# Mutating a nanobody against an Lrp/AsnC family regulator

A tryptophan on a helix marks the site where this nanobody (VHH) is modelled against its target, an Lrp/AsnC family transcriptional regulator. Structures and binding changes alike are computed, not measured: each outcome reflects how a structure prediction model scores that variant's interface.

Target sequence: MPLAYVLINTARGSEDKVLNELKKVEGIIEVHTLYGMYDIIAKVEIKDTEDKFKENITWKIRRISEVESTITLVVADPY

Starting nanobody: QVQLVESGGGLVQVGGSLRLSCVVSGSIFSSYDVGWYRQAPGKRREMVADILSSGSIYYAGSVKGRFTISRDNAKKTSYLQMNNVKPEDTGVYYCRLASDTAYWGQGTQVTVSS

Co-folded model of the target and the binder:
């Protein structure tokens, strides 16, 4: 199955709240807090077309009000 | 620079109707998802309705059937039509524009009186 990684920045002080919300999202395989430019990384399974992927996973992440930004990195070569 | 200005808030009687507007400047509006969120005092900000750039629409269960979200890409405007309002609809309503980065408006107060 194709994979993507979503890098997430949250509102200051909300990292734990967002992490807990992300654990409830179907299609997210792993979530971790990070040090550095981004607060959270989520490993995500891509099941659908690009438009459906946007609706299924991007919306589910971005609808969390404390999520300030996301960058989605689609795995180009699983090898 | 992206700016969002909400308007249309105010006092409305239980069972009444109110229409909120969110006018956006400084962006290619049609490529963004638009959301309306609300926050009552002492509560977390919650999603009310989303209309995606694809045209797909989602509502919170508490407002489904009563509220209608729409967008007019030519006017760079989103509307939230609030019908049959209830006391629990009271709060500050925010417009949110989202893609890789989220932008928020300043909010407009809606107060439902009995």
């Amino acid at each position: 199955m194709p994979l993507a990684y979503v890098l997430i920045n949250t509102a200051r002080g909300s990292e734990d709240k967002v992490l807990n919300e992300l654990k409830k999202v179907e299609g997210i395989i792993e979530v971790h807090t990070l040090y550095g430019m981004y607060d959270i990384i989520a490993k995500v399974e891509i099941k659908d077309t690009e438009d459906k992927f946007k609706e299924n996973i991007t919306w589910k992440i971005r609808r969390i009000s404390e999520v300030e930004s996301t960058i989605t990195l689609v795995v180009a070569d699983p090898y | 620079q992206v700016q969002l200005v909400e308007s249309g808030g105010g006092l409305v009687q239980v069972g009444g109707s109110l229409r909120l507007s969110c006018v956006v400047s400084g962006s290619i509006f049609s490529s963004y998802d638009v959301g309306w969120y609300r926050q009552a005092p002492g509560k977390r900000r919650e999603m009310v309705a989303d209309i995606l750039s694809s045209g797909s629409i989602y509502y919170a269960g508490s407002v489904k059937g009563r509220f209608t979200i729409s967008r007019d890409n030519a006017k760079k405007t989103s509307y939230l039509q609030m019908n049959n309002v209830k006391p629990e609809d009271t709060g500050v309503y925010y417009c949110r524009l989202a893609s890789d980065t989220a932008y928020w408006g300043q909010g407009t107060q809606v107060t439902v009186s009995s």

Numbering is sequential along each chain, not by an antibody scheme. All mutations are in the nanobody, and each step is made on, and compared with, the running best.

## Step 1: S56D, S99F, T101K

Q: S56 in CDR2 hydrogen-bonds to target E55. In CDR3, the S99 backbone bonds to target R62, and T101 grazes target E68 and S69. How does mutating all three fare?

A: Computed binding goes down, with no reliable pose. Aspartate might repel E55, but no mutation is isolated.

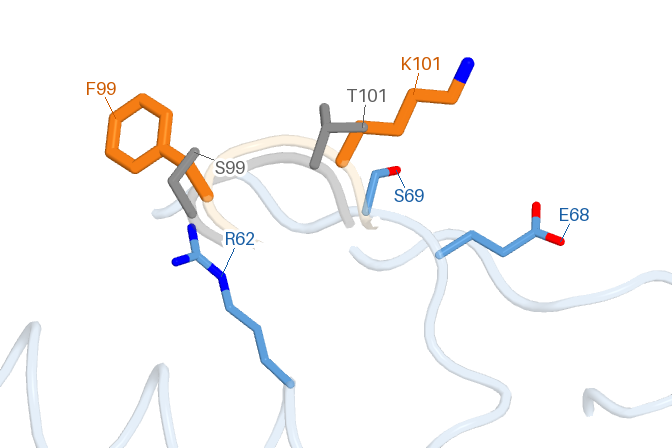
S99F and T101K near target R62, E68 and S69, with old side chains gray, new ones orange and target residues blue. Only one of the repeated predictions is pictured each time, with dashes for its possible hydrogen bonds; the text counts only contacts that most of the models share.

## Step 2: D100H

Q: D100 in CDR3 pairs backbones with target strand residue T70. What does histidine do?

A: Predicted affinity decreases, and the placement is uncertain. Side-chain size or charge may matter even at a backbone contact.

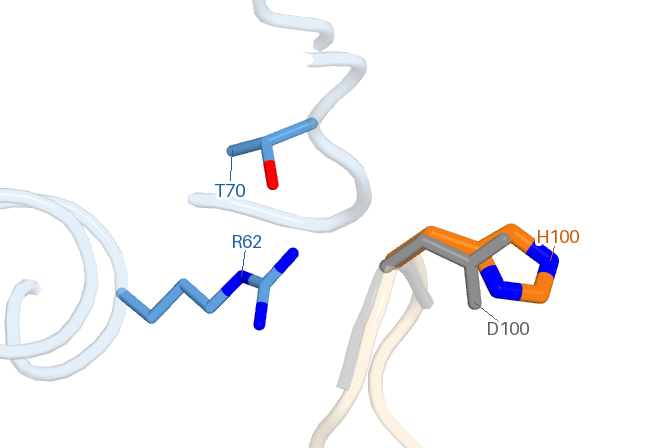
D100H laid onto the earlier pose, with target R62 and T70.

## Step 3: D33E, S56L

Q: D33 in CDR1 has no steady contact, while S56 bonds to target E55. What follows from mutating both?

A: The predicted effect is negative, without a dependable pose. Leucine cannot keep serine's side-chain bond, but either mutation could be responsible.

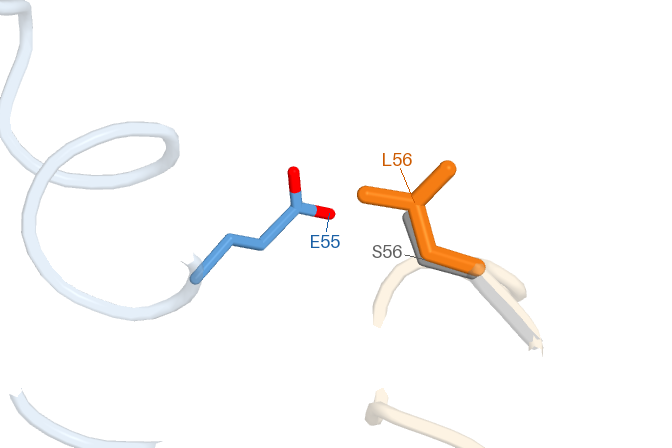
S56L laid onto the earlier pose, with target E55.

## Step 4: S54T, D100R

Q: S54 in CDR2 also bonds to target E55, and D100 pairs with target T70. How do threonine and arginine compare?

A: The variant is inferior by the score and cannot be placed reliably. Threonine keeps a hydroxyl, while arginine might repel target R62; their effects are not separated.

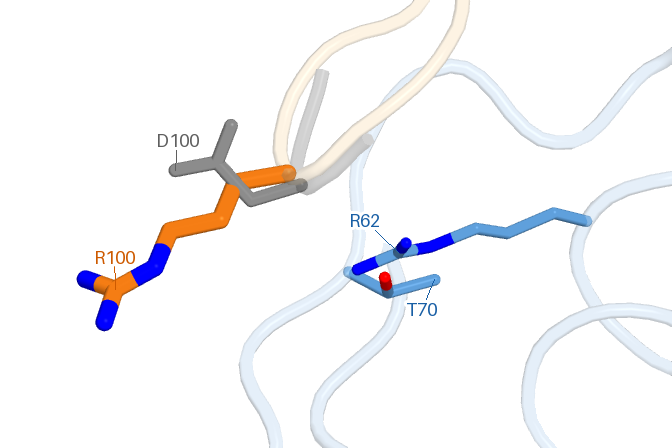
D100R laid onto the earlier pose, with target R62 and T70.

## Step 5: L52P, Y58I, A102V

Q: In CDR2, L52 rests against target E55 and W59, and Y58 against W59. A102 in CDR3 pairs backbones with target E68. What happens when all three change?

A: The set is computed to be unfavorable, leaving the pose unresolved. Poorer packing around W59 is one possible cause.

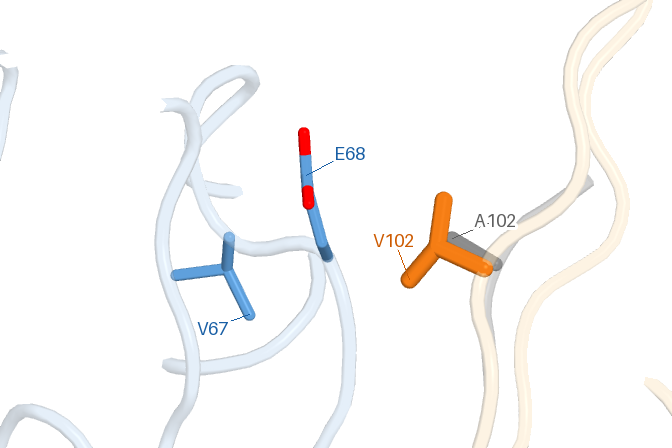
A102V with target V67 and E68.

## Step 6: D100Y

Q: How does tyrosine fare in place of D100, the backbone partner of target T70?

A: Computed binding goes down, and no trustworthy pose emerges. As with histidine, a ring may fit poorly beside the strand.

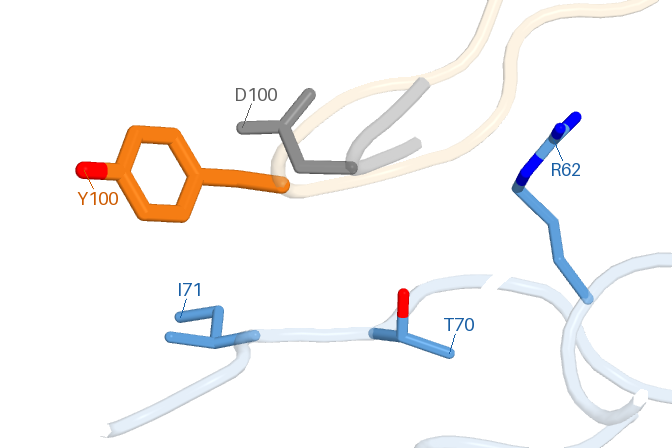
D100Y with target R62, T70 and I71.

## Step 7: Y58R

Q: Y58 lies against target W59. What does arginine do there?

A: Predicted affinity decreases, with the arrangement in doubt. W59 may prefer an aromatic neighbor to a flexible, charged one.

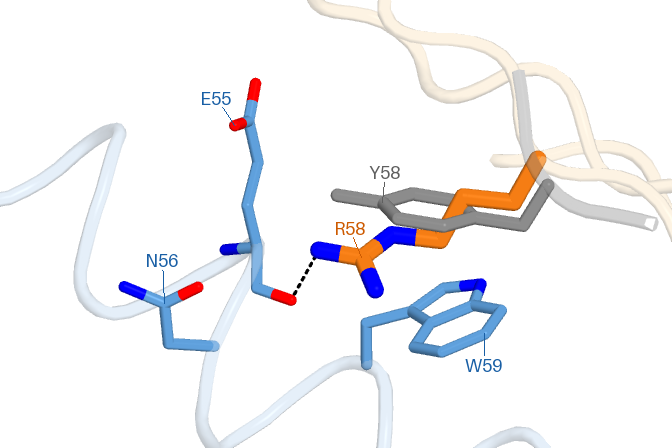
Y58R with target E55, N56 and W59.

## Step 8: D50E

Q: D50 in CDR2 touches and hydrogen-bonds to target W59. What comes of lengthening it?

A: The predicted effect is negative, and the docking is uncertain. Charge is unchanged, so the extra carbon probably misplaces the carboxylate.

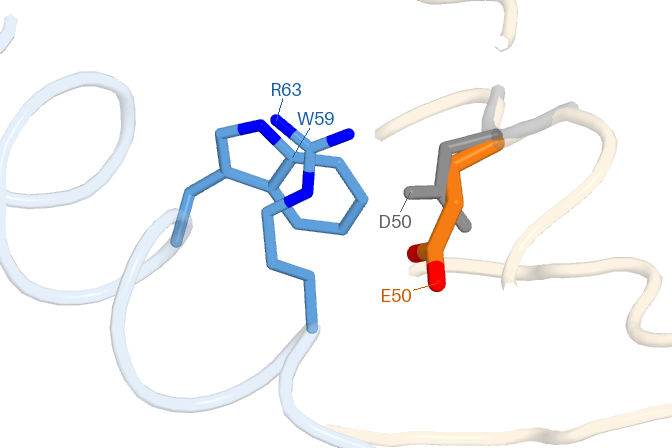
D50E with target W59 and R63.

## Step 9: S99W

Q: S99 bonds to target R62 through its backbone. How does tryptophan compare?

A: It is inferior by the score, with no settled pose. The large ring may crowd the loop.

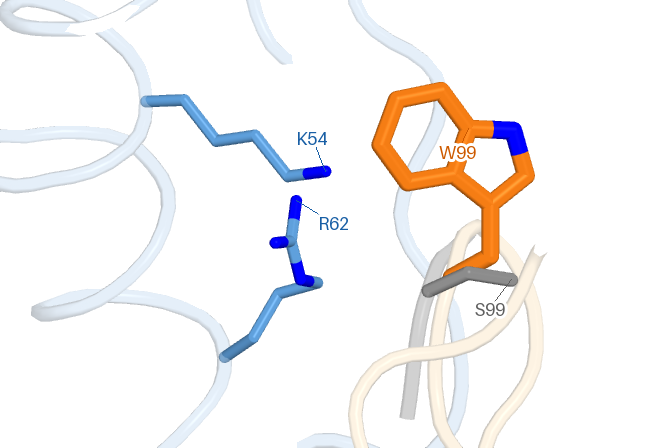
S99W with target K54 and R62.

## Step 10: Y58W, S99G

Q: Y58 contacts target W59, and the S99 backbone bonds to target R62. What do tryptophan and glycine do together?

A: Predicted affinity increases, and both enter the running best. W58 covers W59 and target R63, while G99 keeps the backbone bond. Nanobody M47 also reaches R63, D100 forms a salt bridge with R62, and A102 packs against target E68. The broader ring or a more flexible loop could explain the gain.

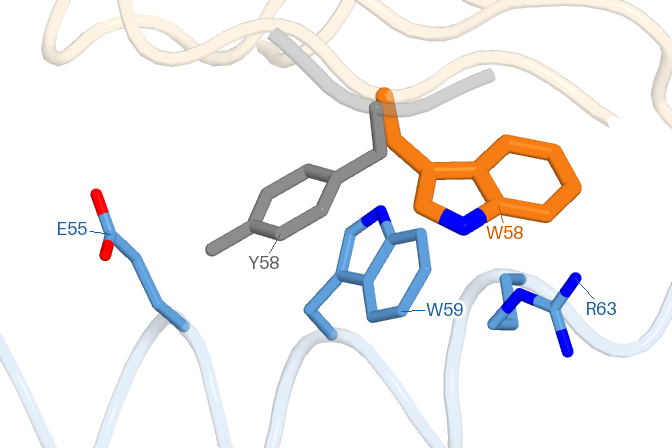
Y58W with target E55, W59 and R63.

## Step 11: S56Y, R96V, G99Q

Q: S56 bonds to target E55, G99 to target R62, and R96 in CDR3 to the backbone of target R62, I64 and V67. What follows from replacing all three?

A: Computed binding goes down sharply, with no credible pose. Valine cannot supply arginine's side-chain hydrogen bonds, though the other mutations may contribute.

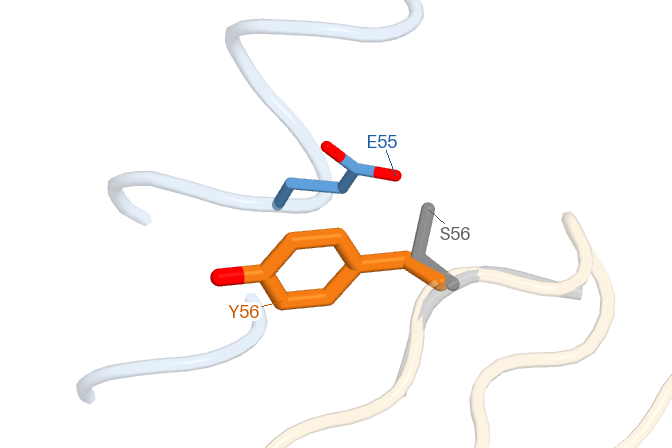
S56Y laid onto the earlier pose, with target E55.

## Step 12: A98F

Q: A98 in CDR3 only brushes target R62. What does phenylalanine do?

A: Predicted affinity is about the same, so the running best stands. F98 lies against target R62, V67 and S69, and nanobody D33 gains a salt bridge with R62. However, R96 loses its bonds to target I64 and V67, which may offset the gains.

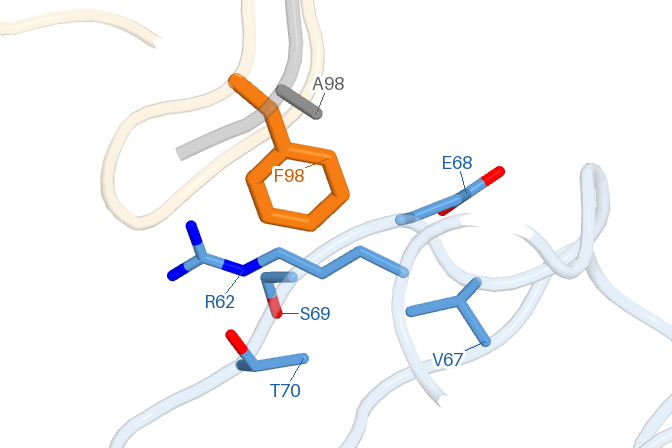
A98F with target R62, V67, E68, S69 and T70.

## Step 13: D100G

Q: D100 now bridges to target R62 besides pairing with target T70. What happens without its side chain?

A: The predicted effect is strongly negative, and the pose becomes unreliable. This design probably depends on that salt bridge.

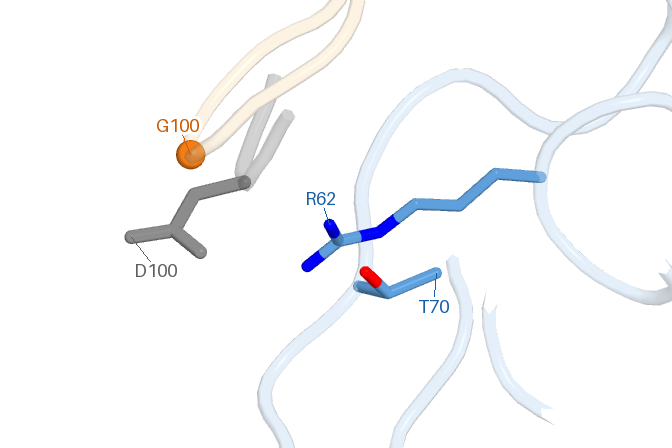
D100G laid onto the earlier pose, with target R62 and T70.

## Step 14: R96K

Q: R96 bonds to the backbone of target R62, I64 and V67. How does lysine compare?

A: It is far inferior by the score and yields no convincing placement. Charge alone seems insufficient: arginine's branched tip can span backbone carbonyls as lysine's amine cannot.

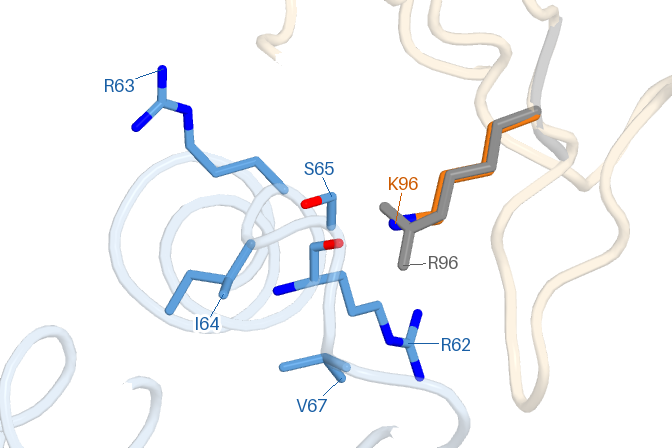
R96K laid onto the earlier pose, with target R62, R63, I64, S65 and V67.

## Step 15: S56P, I57T, A98F

Q: S56 bonds to target E55, I57 in CDR2 has no steady contact, and A98 brushes target R62. How does this combination fare?

A: Computed binding goes up greatly, and all three join the running best. P56 rests on target F53, T57 grazes it, and F98 lies against target R62, V67 and S69. Framework R44 and R45 gain packing against target E21 and S65, respectively, while L52 leaves target W59 and R96 loses its V67 bond. Since A98F alone changed little, the CDR2 mutations probably matter, perhaps through proline's nonpolar ring meeting F53.

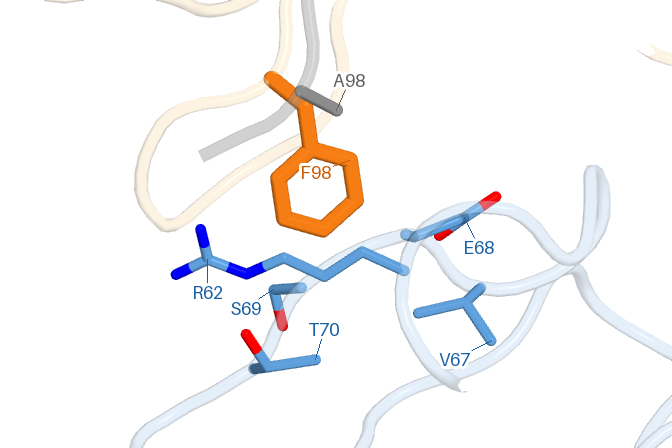
A98F with target R62, V67, E68, S69 and T70.

## Step 16: G99D

Q: The G99 backbone bonds to target R62. What does aspartate do?

A: The mutation is computed to be favorable and enters the running best. D99 loses the bond and only skims R62, so contacts do not explain the gain. Longer-range attraction to that arginine is possible.

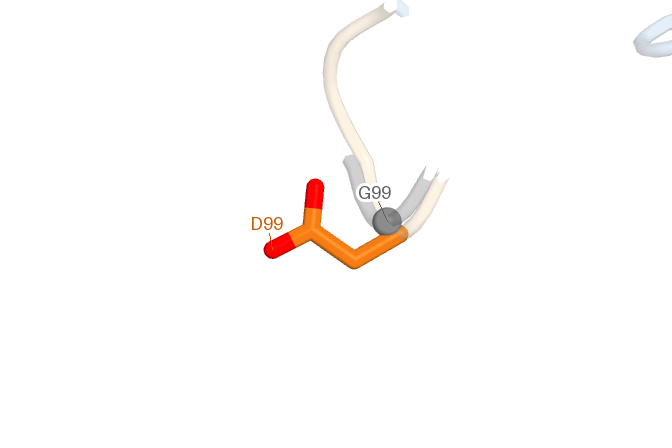
G99D, with no target residue close enough to be drawn.

## Step 17: D100G

Q: In this background, D100 pairs backbones with target T70 but has no salt bridge. What does glycine do here?

A: Predicted affinity increases, and the mutation is kept. G100 preserves the pairing, and R96 regains its bond to target V67 as F98 leaves that residue. Unlike in step 13, there is no salt bridge to lose, and neighboring D99 may supply the negative charge.

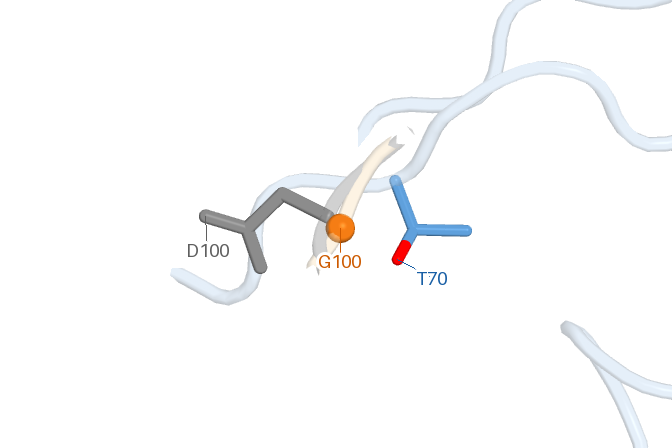
D100G with target T70.

## The resulting design

The overall best comes from step 17: QVQLVESGGGLVQVGGSLRLSCVVSGSIFSSYDVGWYRQAPGKRREMVADILSSGPTWYAGSVKGRFTISRDNAKKTSYLQMNNVKPEDTGVYYCRLFDGTAYWGQGTQVTVSS

It carries S56P, I57T, Y58W, A98F, S99D and D100G. It is far superior to the start by the score, and its interface is predicted with confidence.

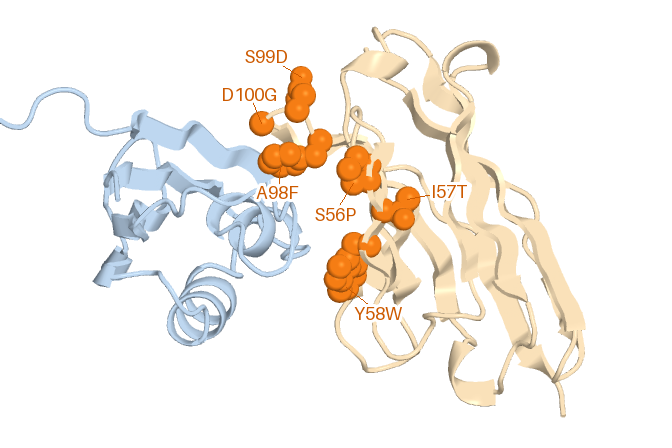
The whole complex, with the target pale blue, the nanobody pale orange and side chains that differ from the start as orange spheres.

## What this target wants

The predictions favor nonpolar and aromatic cover for target F53, W59 and R63, supplied by nanobody M47, L52, P56 and W58. Target R62 is met by the ring of F98 and by salt bridges from D33 and D50, the latter also bonding to W59. Position 96 favors arginine, which bonds to the target backbone.

Nanobody G100 and A102 pair backbones with target T70 and E68. From the framework, Y37, R45 and W104 surround target S65, while R44 bridges to target E21 and E66.

The predictions disfavor bulky residues at 99 and 100, lysine at 96, glutamate at 50 and arginine at 58. Aspartate suits 99, whereas glycine at 100 is favored only in the background where D100 no longer bridges to R62.